User: The target is sulfur reduction protein DsrE, from the Terrabacteria group.

Target sequence: MKTLTMFLTTTPYAYENTHTAIQLARAALDKGYAVNLFASADGVHNFSRDQNPKGLPHASKEFAELMARGLRVELCGTCLNFRGIGADDFLPGAEPSSMKRLFGLMKLSDVFITLGS

Starting nanobody, numbered sequentially along the chain: QVQLQESGGGLVQPGGSLRLSCAASGDFSSIKIVGWYRQAPGHQRELVAVKLNARYPLYTESVKGRFTISRDNARKMVYLQMNSLKPEDTAVYYCNANKSLIIYIGNGGYSYWGQGTQVTVSS

Advisor: All structures and binding effects here are computed from modelled interfaces, not measured.

User: The first round is Ile102Phe, in the binder's CDR3. The isoleucine rests against the target's Ile113. What happens?

Advisor: The mutation is predicted to be deleterious. The variant has no reliable placement on the target, so its contacts are unknown. A rigid aromatic ring may fit poorly beside Ile113.

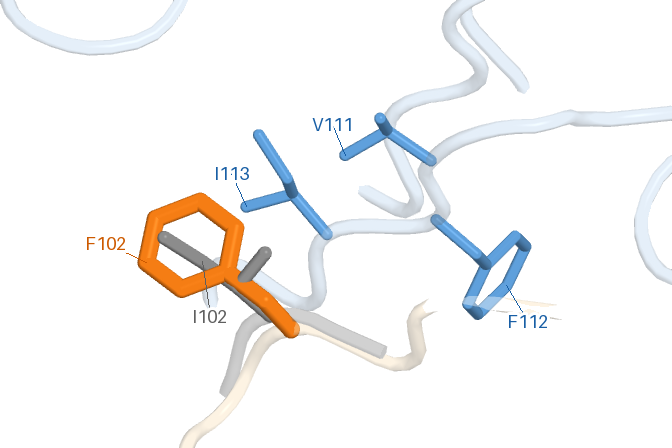
Ile102Phe near target Val111, Phe112 and Ile113, with the old side chain gray, the new one orange and target residues blue. Each close-up shows one of several predicted models, with close polar atoms joined by dashes; only those that persist from model to model count as bonds in the text.

User: What about Ile102Met, at that same contact with Ile113?

Advisor: It underperforms the starting design in silico, again with an uncertain binding mode. Both replacements are hydrophobic, so shape may be what matters: isoleucine branches at its beta carbon, which suits an extended strand.

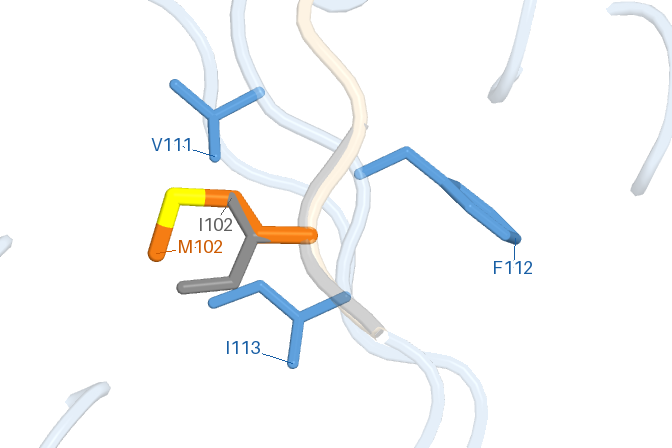
Ile102Met near target Val111, Phe112 and Ile113.

User: Next come Leu58Glu and Ile105Val. In CDR2, Leu58 lies against the target's helical Met99, Leu102 and Phe103. In CDR3, Ile105 touches target Met106 and Ser109 and shares a backbone hydrogen bond with Asp110.

Advisor: The pair is predicted to be deleterious, and no trustworthy complex emerges. Placing a charge against a hydrophobic helix face is the likelier problem, though the two mutations cannot be separated here.

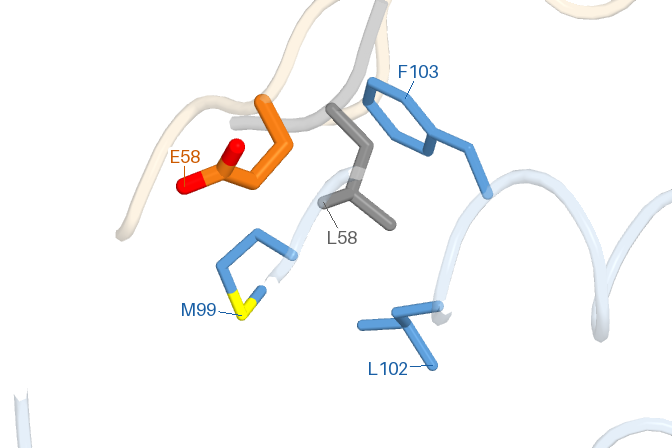
Leu58Glu near target Met99, Leu102 and Phe103.

User: And Leu58Ile alone, against those same helix residues?

Advisor: This also underperforms in silico, leaving the binder's position unresolved. Isoleucine matches leucine in size and hydrophobicity but branches earlier, which suggests that this patch is sensitive to shape.

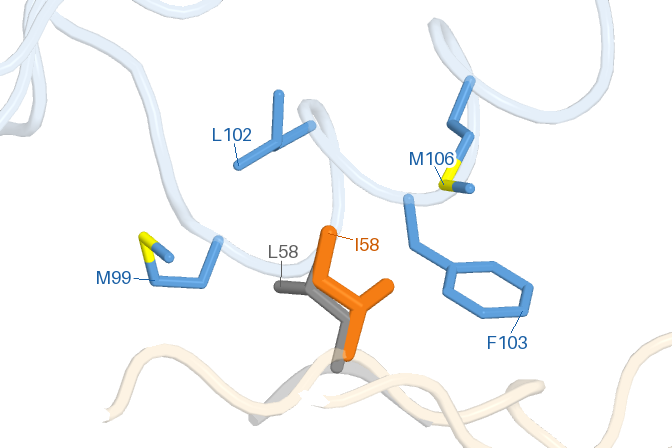
Leu58Ile laid onto the earlier design's pose, near target Met99, Leu102, Phe103 and Met106.

User: Now Leu52Lys with Tyr59Ala, both in CDR2. Leu52 nestles among target Phe7, Met106, Phe112 and Thr114, while Tyr59 only grazes Phe103.

Advisor: The predicted effect is deleterious, so the starting design stays in place. The arrangement of the complex is uncertain. Burying a lysine in that largely nonpolar pocket would probably be costly, but losing the tyrosine could contribute too.

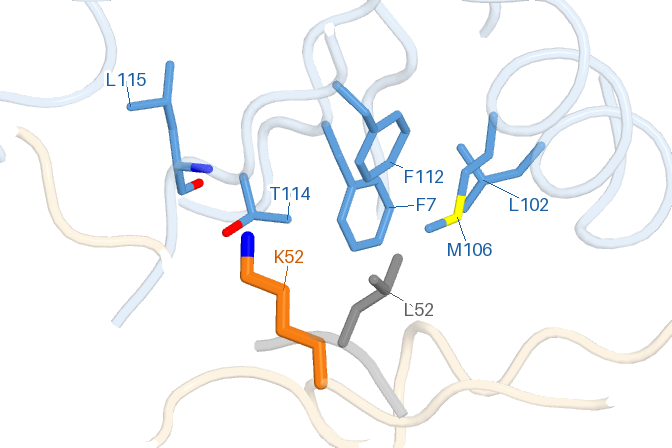
Leu52Lys laid onto the earlier design's pose, near target Phe7, Leu102, Met106, Phe112, Thr114 and Leu115.

User: What does Ile105Lys do? The isoleucine touches target Met106 and Ser109, with its backbone bonded to Asp110.

Advisor: It outperforms the start in silico and becomes the best design so far. Lys105 keeps the backbone bond, lies against Asp110 and adds a hydrogen bond to the backbone of target Leu108. Carbonyls at the end of a helix often lack partners, so a long, positively charged donor plausibly suits this spot.

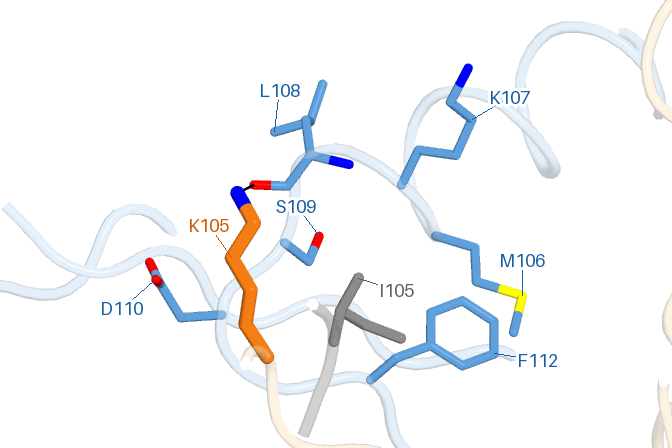
Ile105Lys near target Met106, Lys107, Leu108, Ser109, Asp110 and Phe112.

User: On that background, what about Tyr110Asn? This CDR3 tyrosine has no lasting contact with the target.

Advisor: It is predicted to be neutral and is not carried forward. The asparagine also stays clear of the target, which probably explains the indifference. The binder's Lys105 picks up a contact with Ser109, without evident benefit.

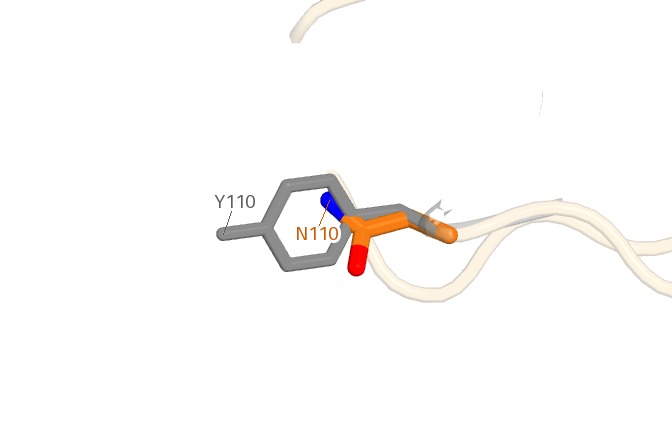
Tyr110Asn, with no target residue close enough to be drawn.

User: The next round combines Leu101Asn and Gly108Asp in CDR3. Leu101 shares a backbone hydrogen bond with target Thr114, and Gly108 makes no consistent contact.

Advisor: Together they are predicted to be beneficial, and both enter the best design so far. Asn101 retains the backbone pairing, sits against Thr114 and forms an additional hydrogen bond to its backbone. The binder's Asp108 stays off the target, and Lys105 loses its bond to target Leu108. A small amide satisfying the strand's polar edge is a plausible explanation, though neither mutation is tested alone.

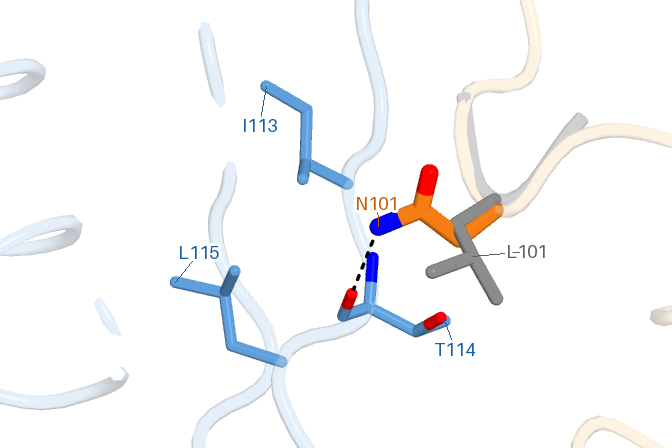
Leu101Asn near target Ile113, Thr114 and Leu115.

User: How does Leu58Tyr fare? The leucine still meets target Met99, Leu102 and Phe103.

Advisor: It underperforms in silico by a wide margin. Tyr58 reaches Met99 and Phe103 but misses Leu102, and the binder's Val50 loses touch with Met106. The ring may be too bulky to let CDR2 settle on the helix, consistent with a patch that suits leucine's shape.

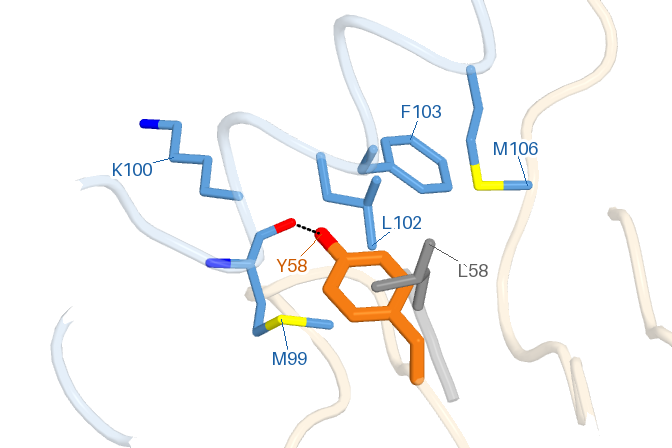
Leu58Tyr near target Met99, Lys100, Leu102, Phe103 and Met106.

User: What about Ile103Val in CDR3? The isoleucine leans on target Phe112 and pairs with its backbone.

Advisor: The prediction is neutral, so isoleucine stays. Valine keeps the backbone hydrogen bond while giving up the side-chain contact. The main-chain pairing may therefore matter more here than the extra carbon.

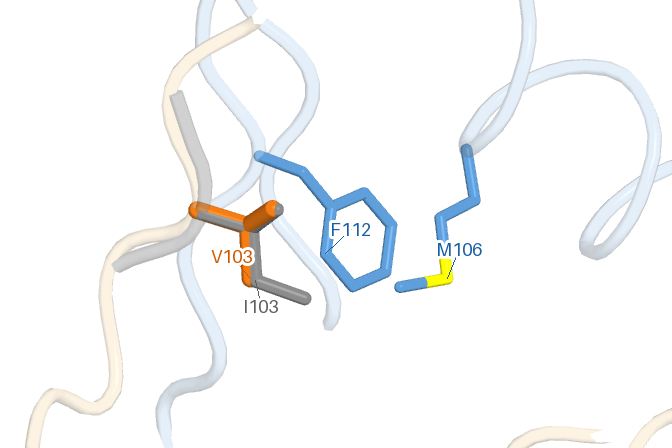
Ile103Val near target Met106 and Phe112.

User: Next is Tyr56His in CDR2. In the best design so far, the tyrosine touches target Phe7, Thr9 and Met99.

Advisor: This mutation is predicted to be beneficial and is kept. His56 holds on to Phe7 and Met99, lets go of Thr9, and now touches and hydrogen-bonds to Ser40 in a target loop. The smaller ring seems to suit a site where hydrophobic and polar surfaces meet.

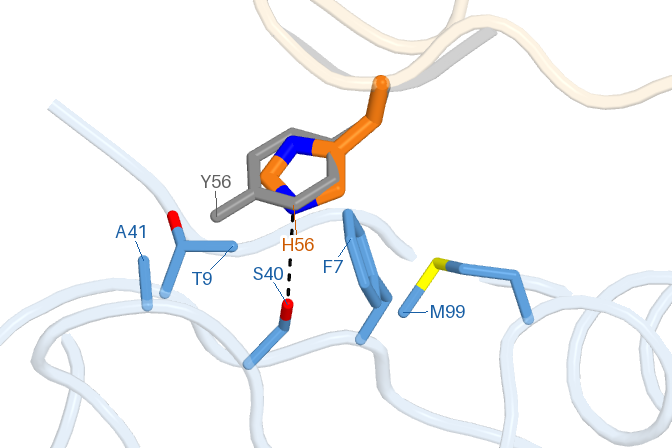
Tyr56His near target Phe7, Thr9, Ser40, Ala41 and Met99.

User: Now Val50Phe with Tyr59Lys, both in CDR2. Val50 contacts target Met106, and Tyr59 just brushes Phe103.

Advisor: The combination is predicted to be strongly deleterious. Phe50 spreads across Leu102, Phe103 and Met106, while Lys59 makes no stable contact. Elsewhere, the binder's Leu52 loses Met106 and Phe112, and its Glu61 loses Lys100. The larger ring may wedge the surfaces apart, gaining contacts at its neighbours' expense, although the lysine could share responsibility.

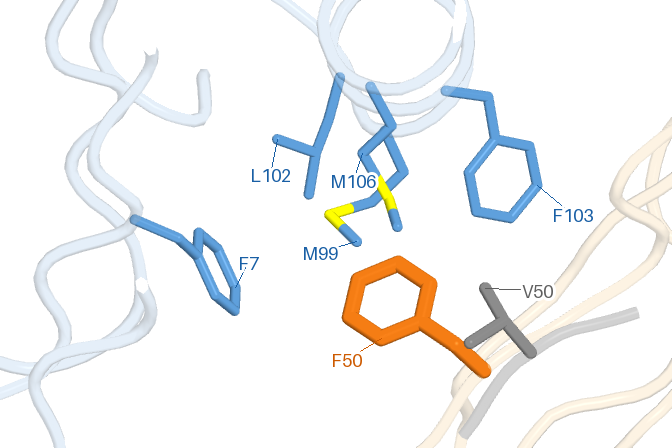
Val50Phe near target Phe7, Met99, Leu102, Phe103 and Met106.

User: And Leu52Ala with Tyr59His? Leu52 sits among target Phe7, Met106 and Phe112, and Tyr59 has only its faint contact with Phe103.

Advisor: This variant heavily underperforms in silico and has no dependable binding mode. Alanine would probably leave a hollow where leucine bridges the target's helix and strands. Every mutation at position 52 comes with one at 59, however, so their effects remain entangled.

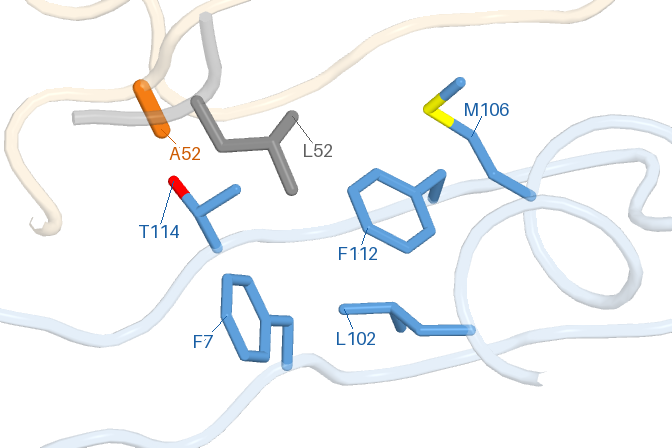
Leu52Ala near target Phe7, Leu102, Met106, Phe112 and Thr114.

User: What about Tyr104Arg and Asn107Asp in CDR3? Tyr104 rests on target Val111, while Asn107 has no persistent contact.

Advisor: The pair outperforms the best design so far in silico and replaces it. Arg104 only skims Asp110 and Val111, and Asp107 stays away from the target. The binder's Lys105 regains its hydrogen bond to the backbone of Leu108. That bond, or positive charge near the acidic Asp110, might help, but the contacts give no firm explanation and neither mutation can take the credit alone.

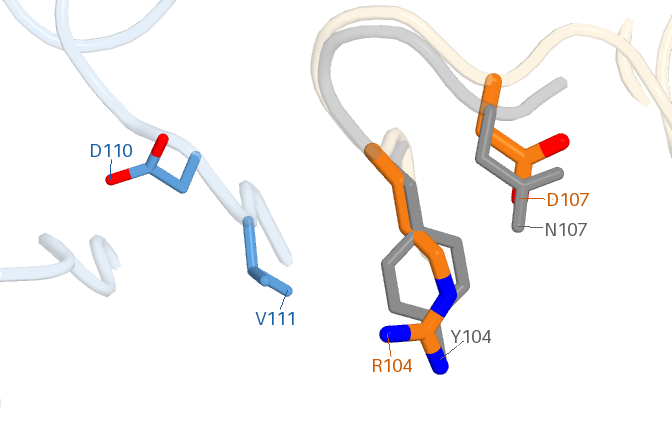
Tyr104Arg and Asn107Asp, with target Asp110 and Val111.

User: Next are Arg55Tyr and His56Tyr in CDR2. Arg55 has no regular target contact. His56 touches target Phe7 and Met99 and hydrogen-bonds to Ser40.

Advisor: They are predicted to be deleterious together. Tyr55 stays off the target, while Tyr56 touches Phe7, Thr9 and Ser40 but loses Met99. The binder's Arg104 gains firmer contact with Val111. Tyr56 also hydrogen-bonds to Ser40 here, so that bond alone apparently does not guarantee a favorable prediction.

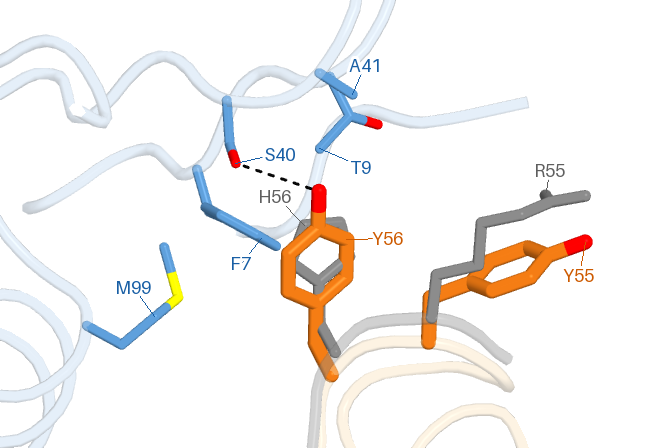
His56Tyr and Arg55Tyr, with target Phe7, Thr9, Ser40, Ala41 and Met99.

User: What if His56Tyr is paired with Gly109Ala? The histidine has those same partners, and the CDR3 glycine has no steady one.

Advisor: That pairing underperforms in silico too. Tyr56 touches target Phe7, Thr9, Ser40 and Met99 but lacks the hydrogen bond, and Ala109 does not engage the target. Broader contact does not seem to ensure a better fit, though the alanine might also restrict the loop.

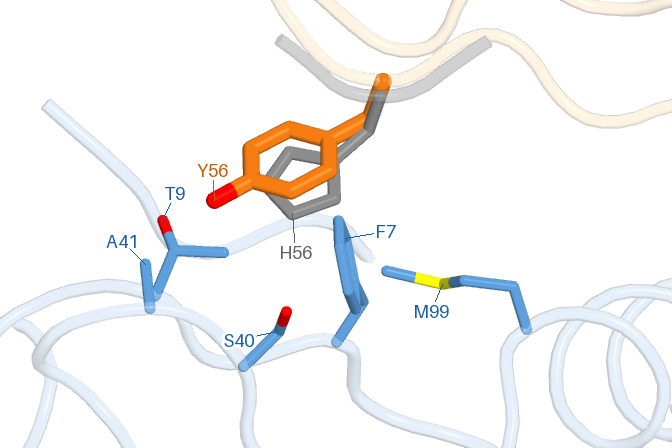
His56Tyr near target Phe7, Thr9, Ser40, Ala41 and Met99.

User: And His56Tyr by itself, replacing the ring that meets Phe7, Met99 and Ser40?

Advisor: On its own it is predicted to be deleterious. Tyr56 lies against target Phe7, Thr9 and Met99 with no bond to Ser40, while the binder's Leu52 gains Thr114. This isolates the preference for histidine, whose compact ring may be better able to bond to Ser40 while staying against Met99.

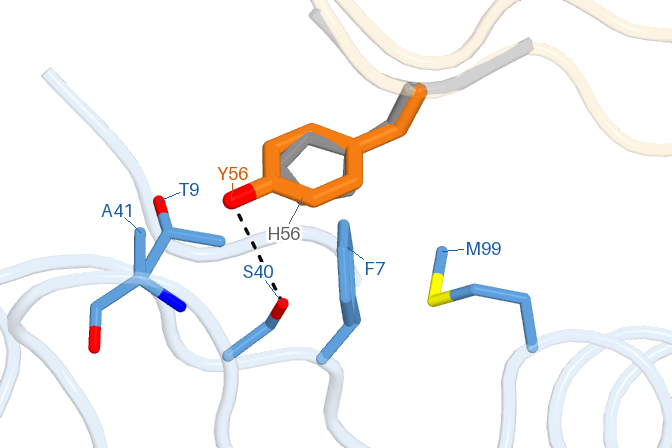
His56Tyr alone, near target Phe7, Thr9, Ser40, Ala41 and Met99.

User: How about His56Tyr with Ser100Thr? His56 again starts out meeting Phe7, Met99 and Ser40, and Ser100 in CDR3 has no sustained contact.

Advisor: The variant underperforms in silico, and neither mutation is kept. Tyr56 touches only target Phe7 and Thr9, Thr100 stays off the target, and Leu52 again gains Thr114. The tyrosine is probably enough to explain the result, given its effect alone.

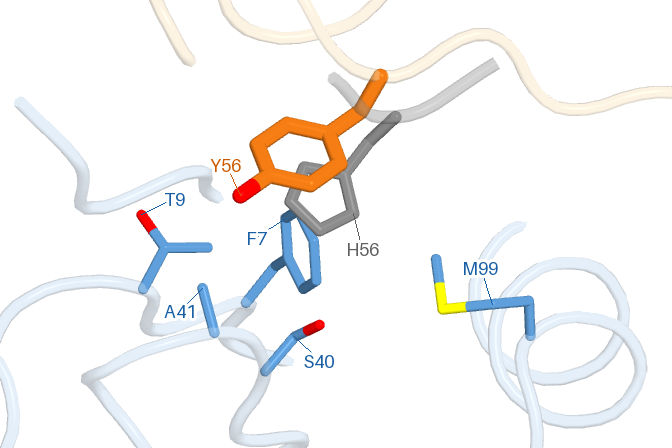
His56Tyr near target Phe7, Thr9, Ser40, Ala41 and Met99.

User: Which design comes out best overall?

Advisor: It is the one carrying Tyr56His, Leu101Asn, Tyr104Arg, Ile105Lys, Asn107Asp and Gly108Asp. It far outperforms the starting nanobody in silico, and its interface is modelled with confidence.

Final sequence: QVQLQESGGGLVQPGGSLRLSCAASGDFSSIKIVGWYRQAPGHQRELVAVKLNARHPLYTESVKGRFTISRDNARKMVYLQMNSLKPEDTAVYYCNANKSNIIRKGDDGYSYWGQGTQVTVSS

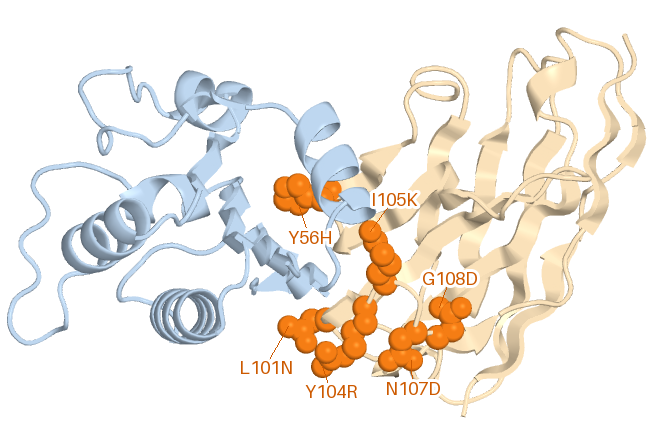
The whole final complex, with the target pale blue, the binder pale orange and the side chains that differ from the start as orange spheres.

User: So what does this target want from a binder?

Advisor: The predictions favor a closely fitted hydrophobic surface against the target's Met99, Leu102, Phe103 and Met106 and the neighbouring Phe7 and Phe112. The binder supplies it with Val50, Leu52 and Leu58, supported by framework Leu47 and Thr60, while Glu61 meets target Lys100. At the border, position 56 does better with histidine, which bonds to target Ser40, than with tyrosine.

They also favor a CDR3 that runs along the target's strand, with binder residues 101, 103 and 105 pairing with the backbones of Thr114, Phe112 and Asp110. Isoleucine is preferred at 102, isoleucine or valine serves at 103, and lysine suits 105, by the helix end. Asn101, Arg104, Asp107 and Asp108 belong to the best design, but each is supported only as part of a pair.

The predictions argue against phenylalanine or methionine at 102 and against reshaping Leu58, even to isoleucine. On the weaker evidence of paired mutations, also avoid extra bulk at 50, shrinking 52, and charge at 52 or 58.